The target is the bacterial ribonuclease VapC: MRLWILDTDTLSLFLHGEPNVCQRVSRVVPDELAVAIITVEEVLTGWYAEVRRARRDEQLVRAYAALQQAVEFFRFVRILPFNQDAVRRYHELRRQHRRVGTNDLRIAAIAMEHLGIVVTRNEGDFGVVEGLVTEDWSTLSE

The starting binder is a nanobody, numbered sequentially along its chain: QVQLVESGGGLVQAEGSLRLSCLVSGDMSNALFAGWYRQAPGKQREFVARILNSGSEAYADSVRGRFTISKDNSKKTLYLQMGSLQPEDTAVYYCRLLDRGDYWGQGTQVTVSS

Folding the sequences together gives this model.
Amino acid sequence: MRLWILDTDTLSLFLHGEPNVCQRVSRVVPDELAVAIITVEEVLTGWYAEVRRARRDEQLVRAYAALQQAVEFFRFVRILPFNQDAVRRYHELRRQHRRVGTNDLRIAAIAMEHLGIVVTRNEGDFGVVEGLVTEDWSTLSE
Amino acid sequence: QVQLVESGGGLVQAEGSLRLSCLVSGDMSNALFAGWYRQAPGKQREFVARILNSGSEAYADSVRGRFTISKDNSKKTLYLQMGSLQPEDTAVYYCRLLDRGDYWGQGTQVTVSS
């Protein structure tokens, strides 16, 4: 079974209704969609920060609504763990790719342990990882 | 098991309006999203609109501003209000409910004459 692992940026595009991402989601069944726990952390951290920065009631309402939407989304997709197998692979990748960000390498490690496809717009960081398959769902595909 | 039944399609003149309905035979209040798709002859099925459980709406660029998606959980019905219809909107329209399962209706034909 193919497994598509959405990165934070792609998930944000889906939740904001970007048409190409929404079209591509129509081609997969729920069991084929996942996020790494790293993506969950990044999304929640971002909205926690927005709640703390809110100065007006409308900003606070918007921040909590987005947080609620993210939590509800995570109930319906697979969340892939950063376990001991992923840790070992992460350390291997880190030695090879010192310039790639820590979170991107953790996501790559998880993806490789599941033979998954990372859905991302960040080809620069993920594309250097040998053996990792990536797709960009924000562009038109024929 | 969830079953979806579309209705409201038909023949309409350009610039006209139609309202599609999708009756859901199960609980739709916990679905990840509910949406509408369409397929013209010889083309791939394409995204039209979807609504998340939060109420967040998304539209294809080709229908933005002309179509409105909504749902009524008490009536177990998903709606698509279509305005300013053009011949290019001619297609079979399908509703979709995505939760732990992926459910599709059988479709309803919309034909827009010029």

Nothing here was measured: every structure and every effect on binding is a prediction.

## Trial 1: Positions 31, 52 and 98

What happens when the binder takes Ala31 to Pro in CDR1, Leu52 to Glu in CDR2 and Leu98 to Asn in CDR3? The variant is a poorer predicted binder than the start, which remains the reference, the best design so far. Neither can be placed reliably on the target, so contacts cannot explain the difference.

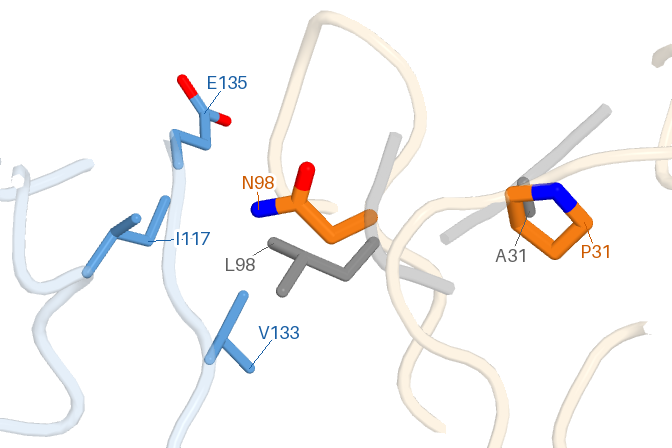
Leu98 to Asn and Ala31 to Pro, with the old binder laid onto the new pose: old side chains gray, new ones orange, and target Ile117, Val133 and Glu135 blue. Dashes in these pictures mark polar contacts in a single prediction; the text follows the consensus of the predictions, so the two can differ.

## Trial 2: Positions 32, 54 and 98

What about Leu32 to Phe in CDR1, Ser54 to Leu in CDR2 and Leu98 to Trp in CDR3? The modelled interaction gets much stronger, and all three swaps enter the new reference.

The binder now has a well-defined position. Its Phe32 nestles against target Phe14, Glu72, Phe73 and Phe76, its Leu54 lies along target Gln68, Gln69 and Glu72, and its Trp98 covers target Val25, Pro30 and Leu33. Larger nonpolar side chains probably fit these surfaces better, though no single swap can take the credit.

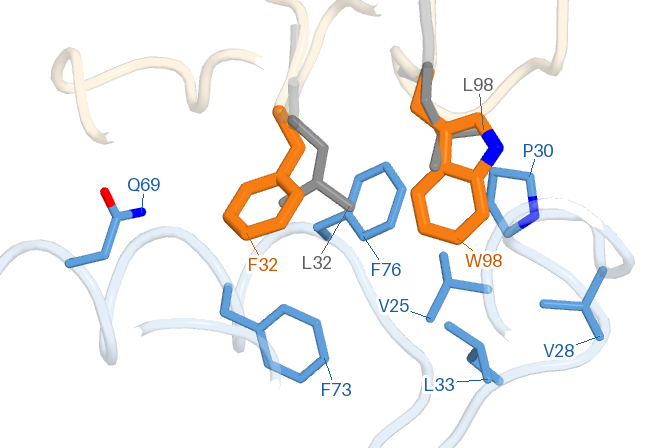
Leu32 to Phe and Leu98 to Trp, with target Val25, Pro30, Leu33, Phe73 and Phe76.

## Trial 3: Positions 32, 54 and 102

How do Phe32 to Tyr, Leu54 to Phe and, in CDR3, Asp102 to Met fare? They come out about level in the prediction, so the reference stays.

Binder Tyr32 keeps the ring's contacts and adds a hydrogen bond to the backbone of target Gln69. Binder Phe54 keeps leucine's partners, while Met102 trades target Pro30 for Val28 and Val29. The binder also gains hydrogen bonds at Trp98 and loses those at Asn53, so the effects may cancel.

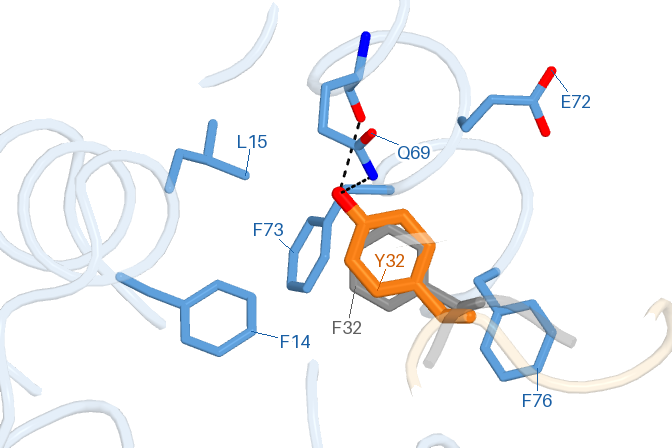
Phe32 to Tyr, with target Phe14, Gln69, Phe73 and Phe76.

## Trial 4: Position 54

What does Leu54 to Ala do alone? It is predicted to impair binding and is dropped.

Leucine rests on target Gln68, Gln69 and Glu72, whereas alanine only grazes the last two. Binder Asn53 also loses its hydrogen bond to target Gln69. Even polar side chains have carbon stems to pack against, and alanine is probably too short to use them.

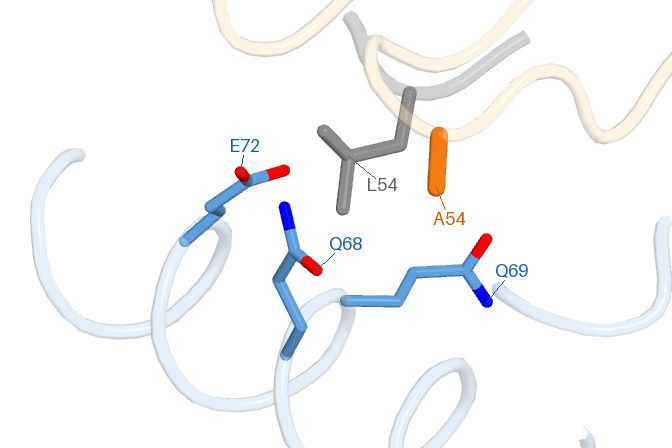
Leu54 to Ala, with target Gln68, Gln69 and Glu72.

## Trial 5: Positions 53, 54 and 58

What if CDR2 receives Asn53 to Phe, Leu54 to Phe and Ala58 to Asn? The calculation strongly disfavors the set.

The binder shifts, and both new rings reach target Phe73. The hydrogen bonds from binder Asn53 to target Gln69 and Glu72 disappear, position 58 loosens on target Gly17, and binder Phe32 loses target Phe14 and Glu72. Since Phe54 is tolerated in trial 3, one plausible reading is that Phe53 competes with Phe32 for the target's aromatic patch.

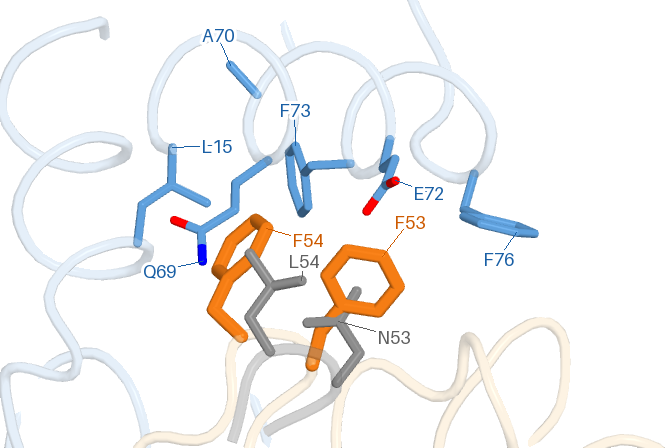
Leu54 to Phe and Asn53 to Phe, with the old binder laid onto the new pose, beside target Leu15, Gln69, Phe73 and Phe76.

## Trial 6: Positions 52, 100 and 102

Where do Leu52 to Arg, Arg100 to Glu and Asp102 to Arg lead? The variant comes out far behind the reference in the prediction.

In the reference, these side chains meet target Gln69, the Arg75 backbone and Pro30, respectively. The variant has no dependable placement. Every swap alters charge, but which one matters is unresolved.

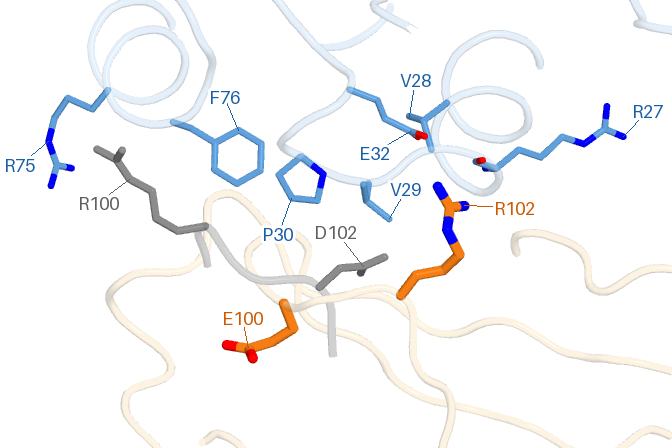
Asp102 to Arg and Arg100 to Glu, laid onto the reference pose, with target Arg27, Pro30, Arg75 and Phe76.

## Trial 7: Position 100

How does Arg100 to Tyr, in CDR3, compare? Predicted binding is essentially unchanged, and the reference keeps arginine.

Arginine hydrogen-bonds to the backbone of target Arg75. Tyrosine also bonds to that residue and leans on target Phe76. The added ring contact brings no clear benefit, suggesting that either side chain can serve here.

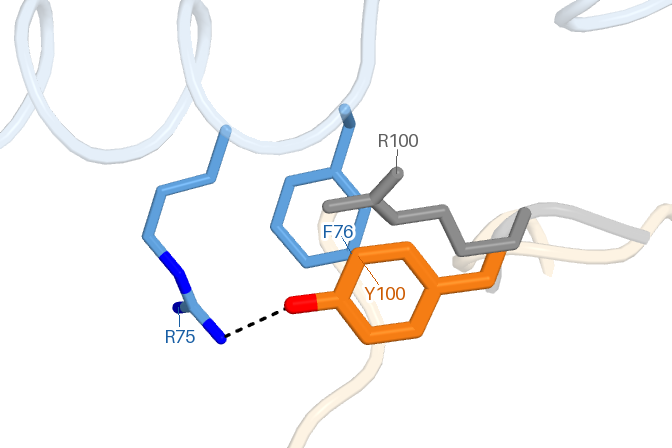
Arg100 to Tyr, with target Arg75 and Phe76.

## Trial 8: Positions 33, 59 and 100

And if Arg100 to Tyr comes with Phe33 to Leu in CDR1 and Tyr59 to Arg in CDR2? The calculation has no clear preference, so the reference stands.

Binder Tyr100 behaves as before. Leucine at binder position 33 only brushes target Phe14, where the ring sat snugly, and position 59 skims target Pro19 with either side chain. A looser contact at 33 appears tolerable.

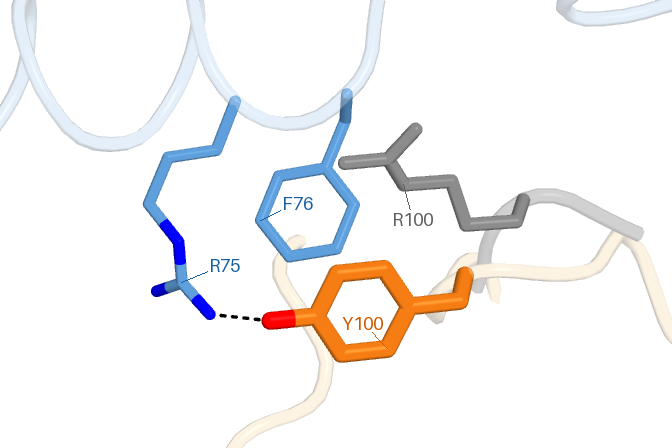
Arg100 to Tyr in this combination, with target Arg75 and Phe76.

## Trial 9: Positions 32, 50 and 53

What comes of Phe32 to Trp with the CDR2 swaps Arg50 to Tyr and Asn53 to Tyr? This is a much poorer predicted binder than the reference.

Binder Trp32 retains only a faint touch on target Phe76, and Tyr53 has no lasting partner to replace asparagine's hydrogen bonds. Binder Tyr50 preserves arginine's bond to the target's Phe14 backbone and adds one to Gly17. The losses thus seem to lie at 32 and 53, perhaps because the new rings are too bulky.

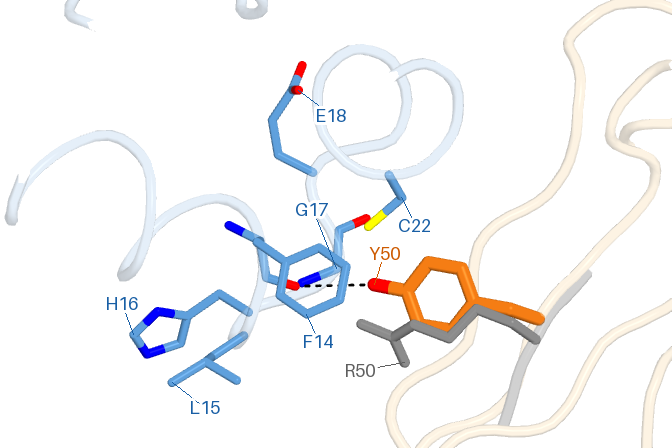
Arg50 to Tyr, with target Phe14, Gly17 and Cys22.

## Trial 10: Positions 33, 54 and 56

What is the effect of Phe33 to Ser, Leu54 to Lys and Ser56 to Gly? The modelled interaction gets much weaker, and none is kept.

Binder position 33 lets go of target Phe14, and position 56 loses its light touch on target Leu15. Binder Lys54 scarcely reaches target Gln68 and Glu72, while Asn53 loses its bond to target Gln69. Reduced nonpolar packing in both CDR1 and CDR2 is a likely cause.

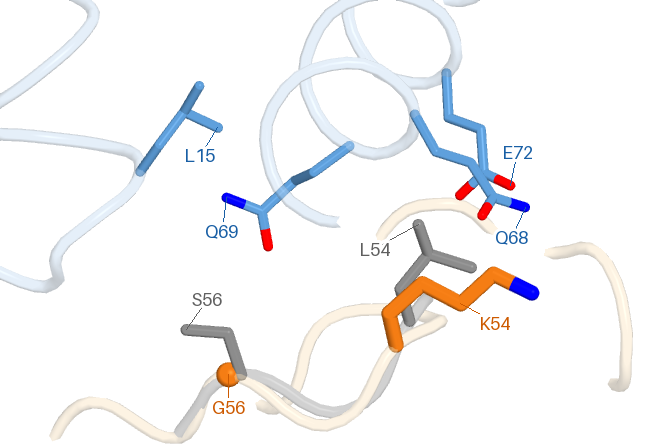
Leu54 to Lys and Ser56 to Gly, with target Leu15, Gln68, Gln69 and Glu72.

## Trial 11: Positions 32, 50 and 52

How does the binder respond to Phe32 to Met, Arg50 to Gly and Leu52 to Val? Together they are predicted to impair binding severely.

Binder Met32 holds target Phe73 and Phe76 but misses Phe14 and Glu72. Glycine cannot supply arginine's side-chain bond to the target's Phe14 backbone, and Val52 moves from target Gln69 to Leu15. Binder Phe33 also loses target Phe14, so the damage may center on releasing that residue.

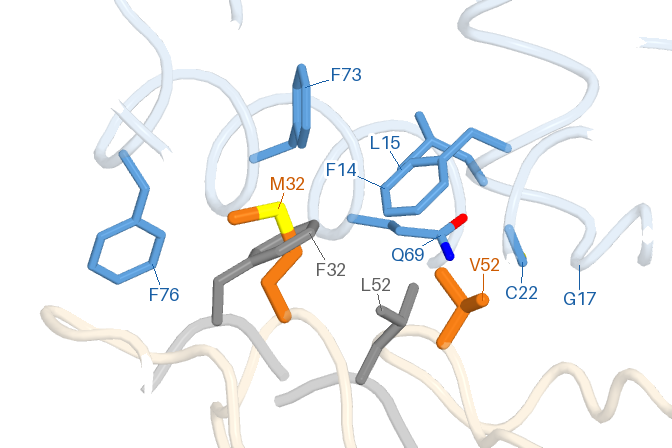
Phe32 to Met and Leu52 to Val, with target Phe14, Leu15, Phe73 and Phe76.

## Trial 12: Positions 32, 54 and 102

What follows from Phe32 to Arg, Leu54 to Ile and Asp102 to Thr? The combination is heavily disfavored by the calculation.

Binder Arg32 lies against target Phe76 and bonds to its backbone, but abandons the ring's other partners. Binder Ile54 loses target Gln68, Thr102 loosens on target Pro30, and the binder's Asn53 hydrogen bonds vanish. A charged side chain probably suits the target's phenylalanine cluster poorly, although that swap is not isolated.

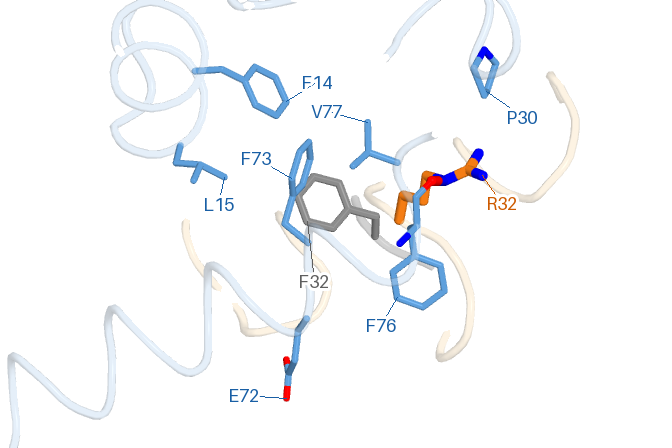
Phe32 to Arg, with target Phe14, Glu72, Phe73 and Phe76.

## Trial 13: Positions 33, 50 and 100

Where do Phe33 to Met, Arg50 to Ile and Arg100 to Trp leave the design? It comes out far behind the reference in the prediction.

Binder Met33 loses target Phe14, and Ile50 exchanges the bond to that residue's backbone for contact with target Cys22. Binder Trp100 lies on target Arg75 and Phe76 without arginine's hydrogen bond. The new packing apparently cannot offset these losses and others at binder positions 32, 52 and 53.

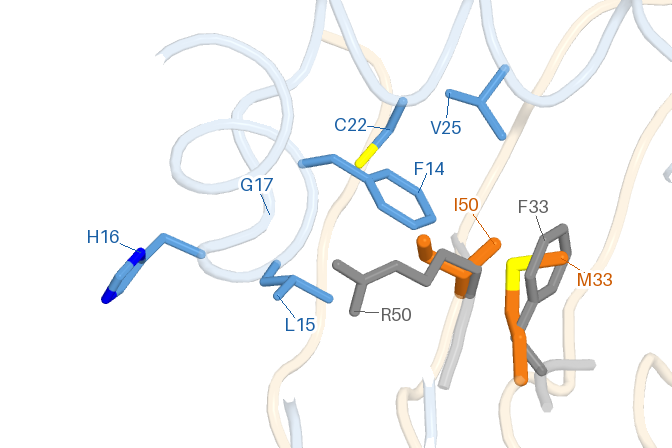
Arg50 to Ile and Phe33 to Met, with target Phe14, Cys22 and Val25.

## Trial 14: Positions 33, 54 and 98

What do Phe33 to Lys, Leu54 to Gln and Trp98 to Phe produce? They make a far poorer predicted binder.

Its position on the target becomes uncertain. The reference uses these side chains to cover target Phe14, the helix around Gln69 and the patch around Pro30. Making two polar and shrinking the third may weaken all those areas at once.

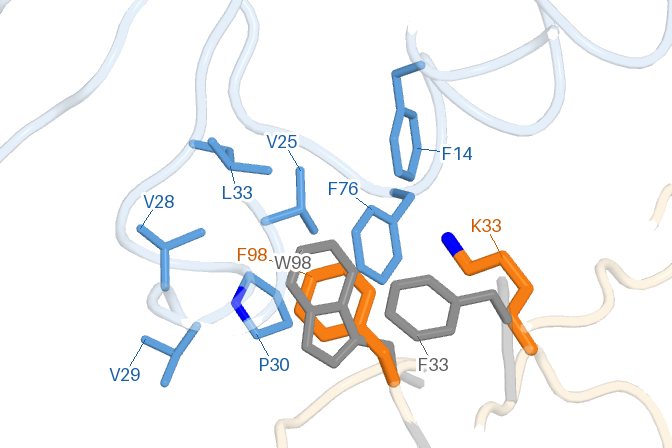
Trp98 to Phe and Phe33 to Lys, laid onto the reference pose, with target Phe14, Val25, Pro30 and Leu33.

## Trial 15: Positions 54, 96 and 101

How about Leu54 to Glu with the CDR3 swaps Arg96 to Gln and Gly101 to Tyr? The modelled interaction gets far weaker.

No trustworthy pose emerges, so only the old contacts offer clues. Binder Arg96 bonds to the backbone of target Ser26 and Val28, which the shorter glutamine might not reach. Binder Glu54 could repel target Glu72, and Tyr101 could crowd target Pro30.

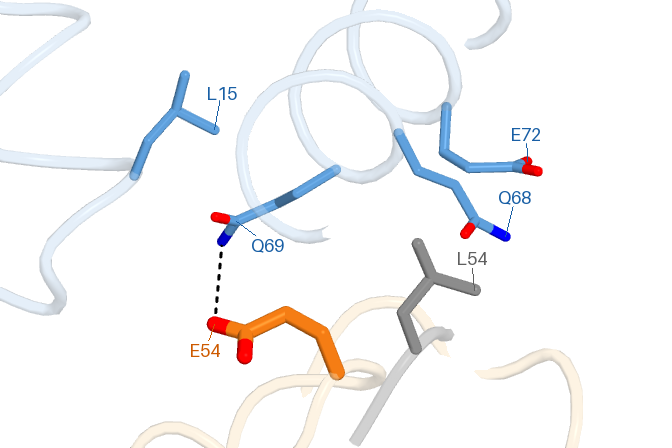
Leu54 to Glu, with target Gln68, Gln69 and Glu72.

## Trial 16: Positions 50, 58 and 100

What results from Arg50 to Phe, Ala58 to Gln and Arg100 to Ser? They are predicted to impair binding greatly, and the reference stays.

Binder Phe50 and Gln58 both gain target Cys22, but the arginines' bonds to the backbone of target Phe14 and Arg75 are gone. In the binder's framework, Gln44 and Phe47 lose their hydrogen bonds to target Arg27 and Gln23. Extra packing again seems a poor substitute for polar anchors.

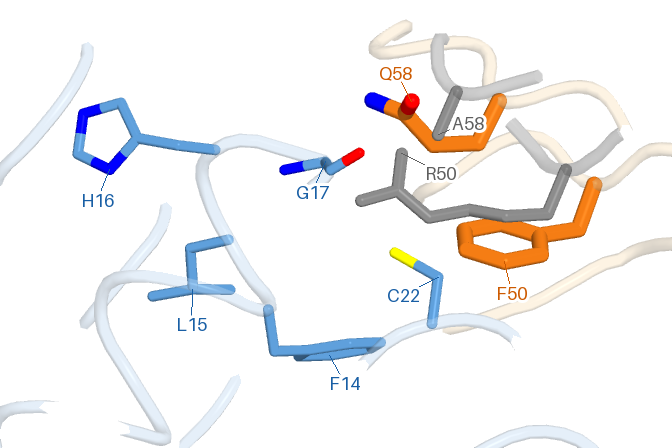
Arg50 to Phe and Ala58 to Gln, with target Phe14, Gly17 and Cys22.

## Trial 17: Position 99

What does Asp99 to Gly, in CDR3, do alone? It comes out far ahead in the prediction and becomes the reference.

Aspartate only grazes target Phe76, and glycine makes just glancing contact with target Pro30 and Phe76. Elsewhere, binder Phe32 adds target Leu15 and Gln69, while binder Trp98 gives up target Val25 and bonds to the backbone of target Val28. Glycine's flexibility may let the loop settle, or it may help to remove a charge beside a nonpolar surface.

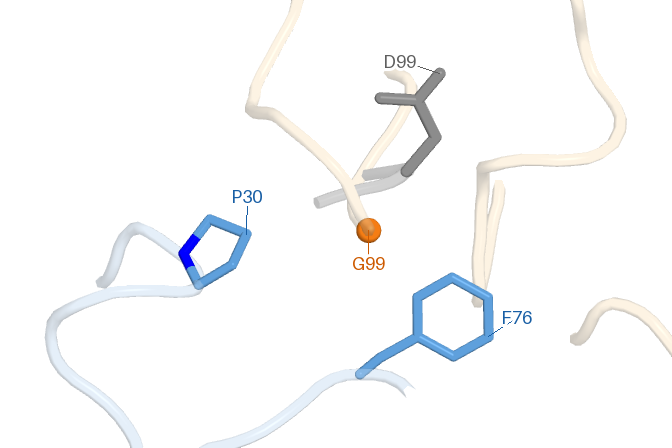
Asp99 to Gly, with target Pro30 and Phe76.

## What the predictions favor

The best design overall carries Leu32 to Phe, Ser54 to Leu, Leu98 to Trp and Asp99 to Gly, and is a far better predicted binder than the start: QVQLVESGGGLVQAEGSLRLSCLVSGDMSNAFFAGWYRQAPGKQREFVARILNLGSEAYADSVRGRFTISKDNSKKTLYLQMGSLQPEDTAVYYCRLWGRGDYWGQGTQVTVSS

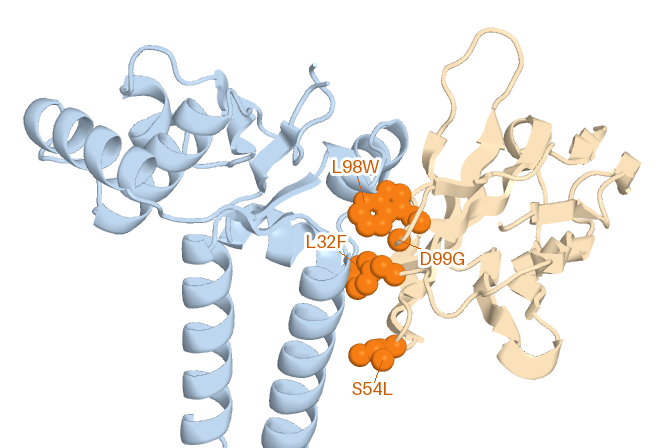
The final complex, with the target pale blue, the binder pale orange and side chains that differ from the start as orange spheres.

The predictions favor three nonpolar anchors on the binder: a phenylalanine-sized ring at 32 for target Phe14, Phe73 and Phe76; leucine, or perhaps phenylalanine, at 54 for the helix around target Gln69; and tryptophan at 98 for the patch around target Pro30. Beside that tryptophan, they strongly prefer glycine to aspartate at 99. Of these choices, only Leu54 and Gly99 are supported by single swaps.

Hydrogen bonds surround the anchors. Binder Arg50 and Arg96 reach the target's backbone, Asn53 meets target Gln69 and Glu72, and the binder's framework contributes through Gln44 and Phe47. Every variant lacking Arg50 falls far behind in the prediction, though each carries other swaps. There is more latitude at binder position 59, and position 100 accepts tyrosine.

The predictions argue against shrinking binder position 54 to alanine. On the less certain evidence of combined swaps, they also discourage charge at 32 or 54, polar side chains at 33, bulky rings at 53, and giving up bonds to the target's backbone for extra packing.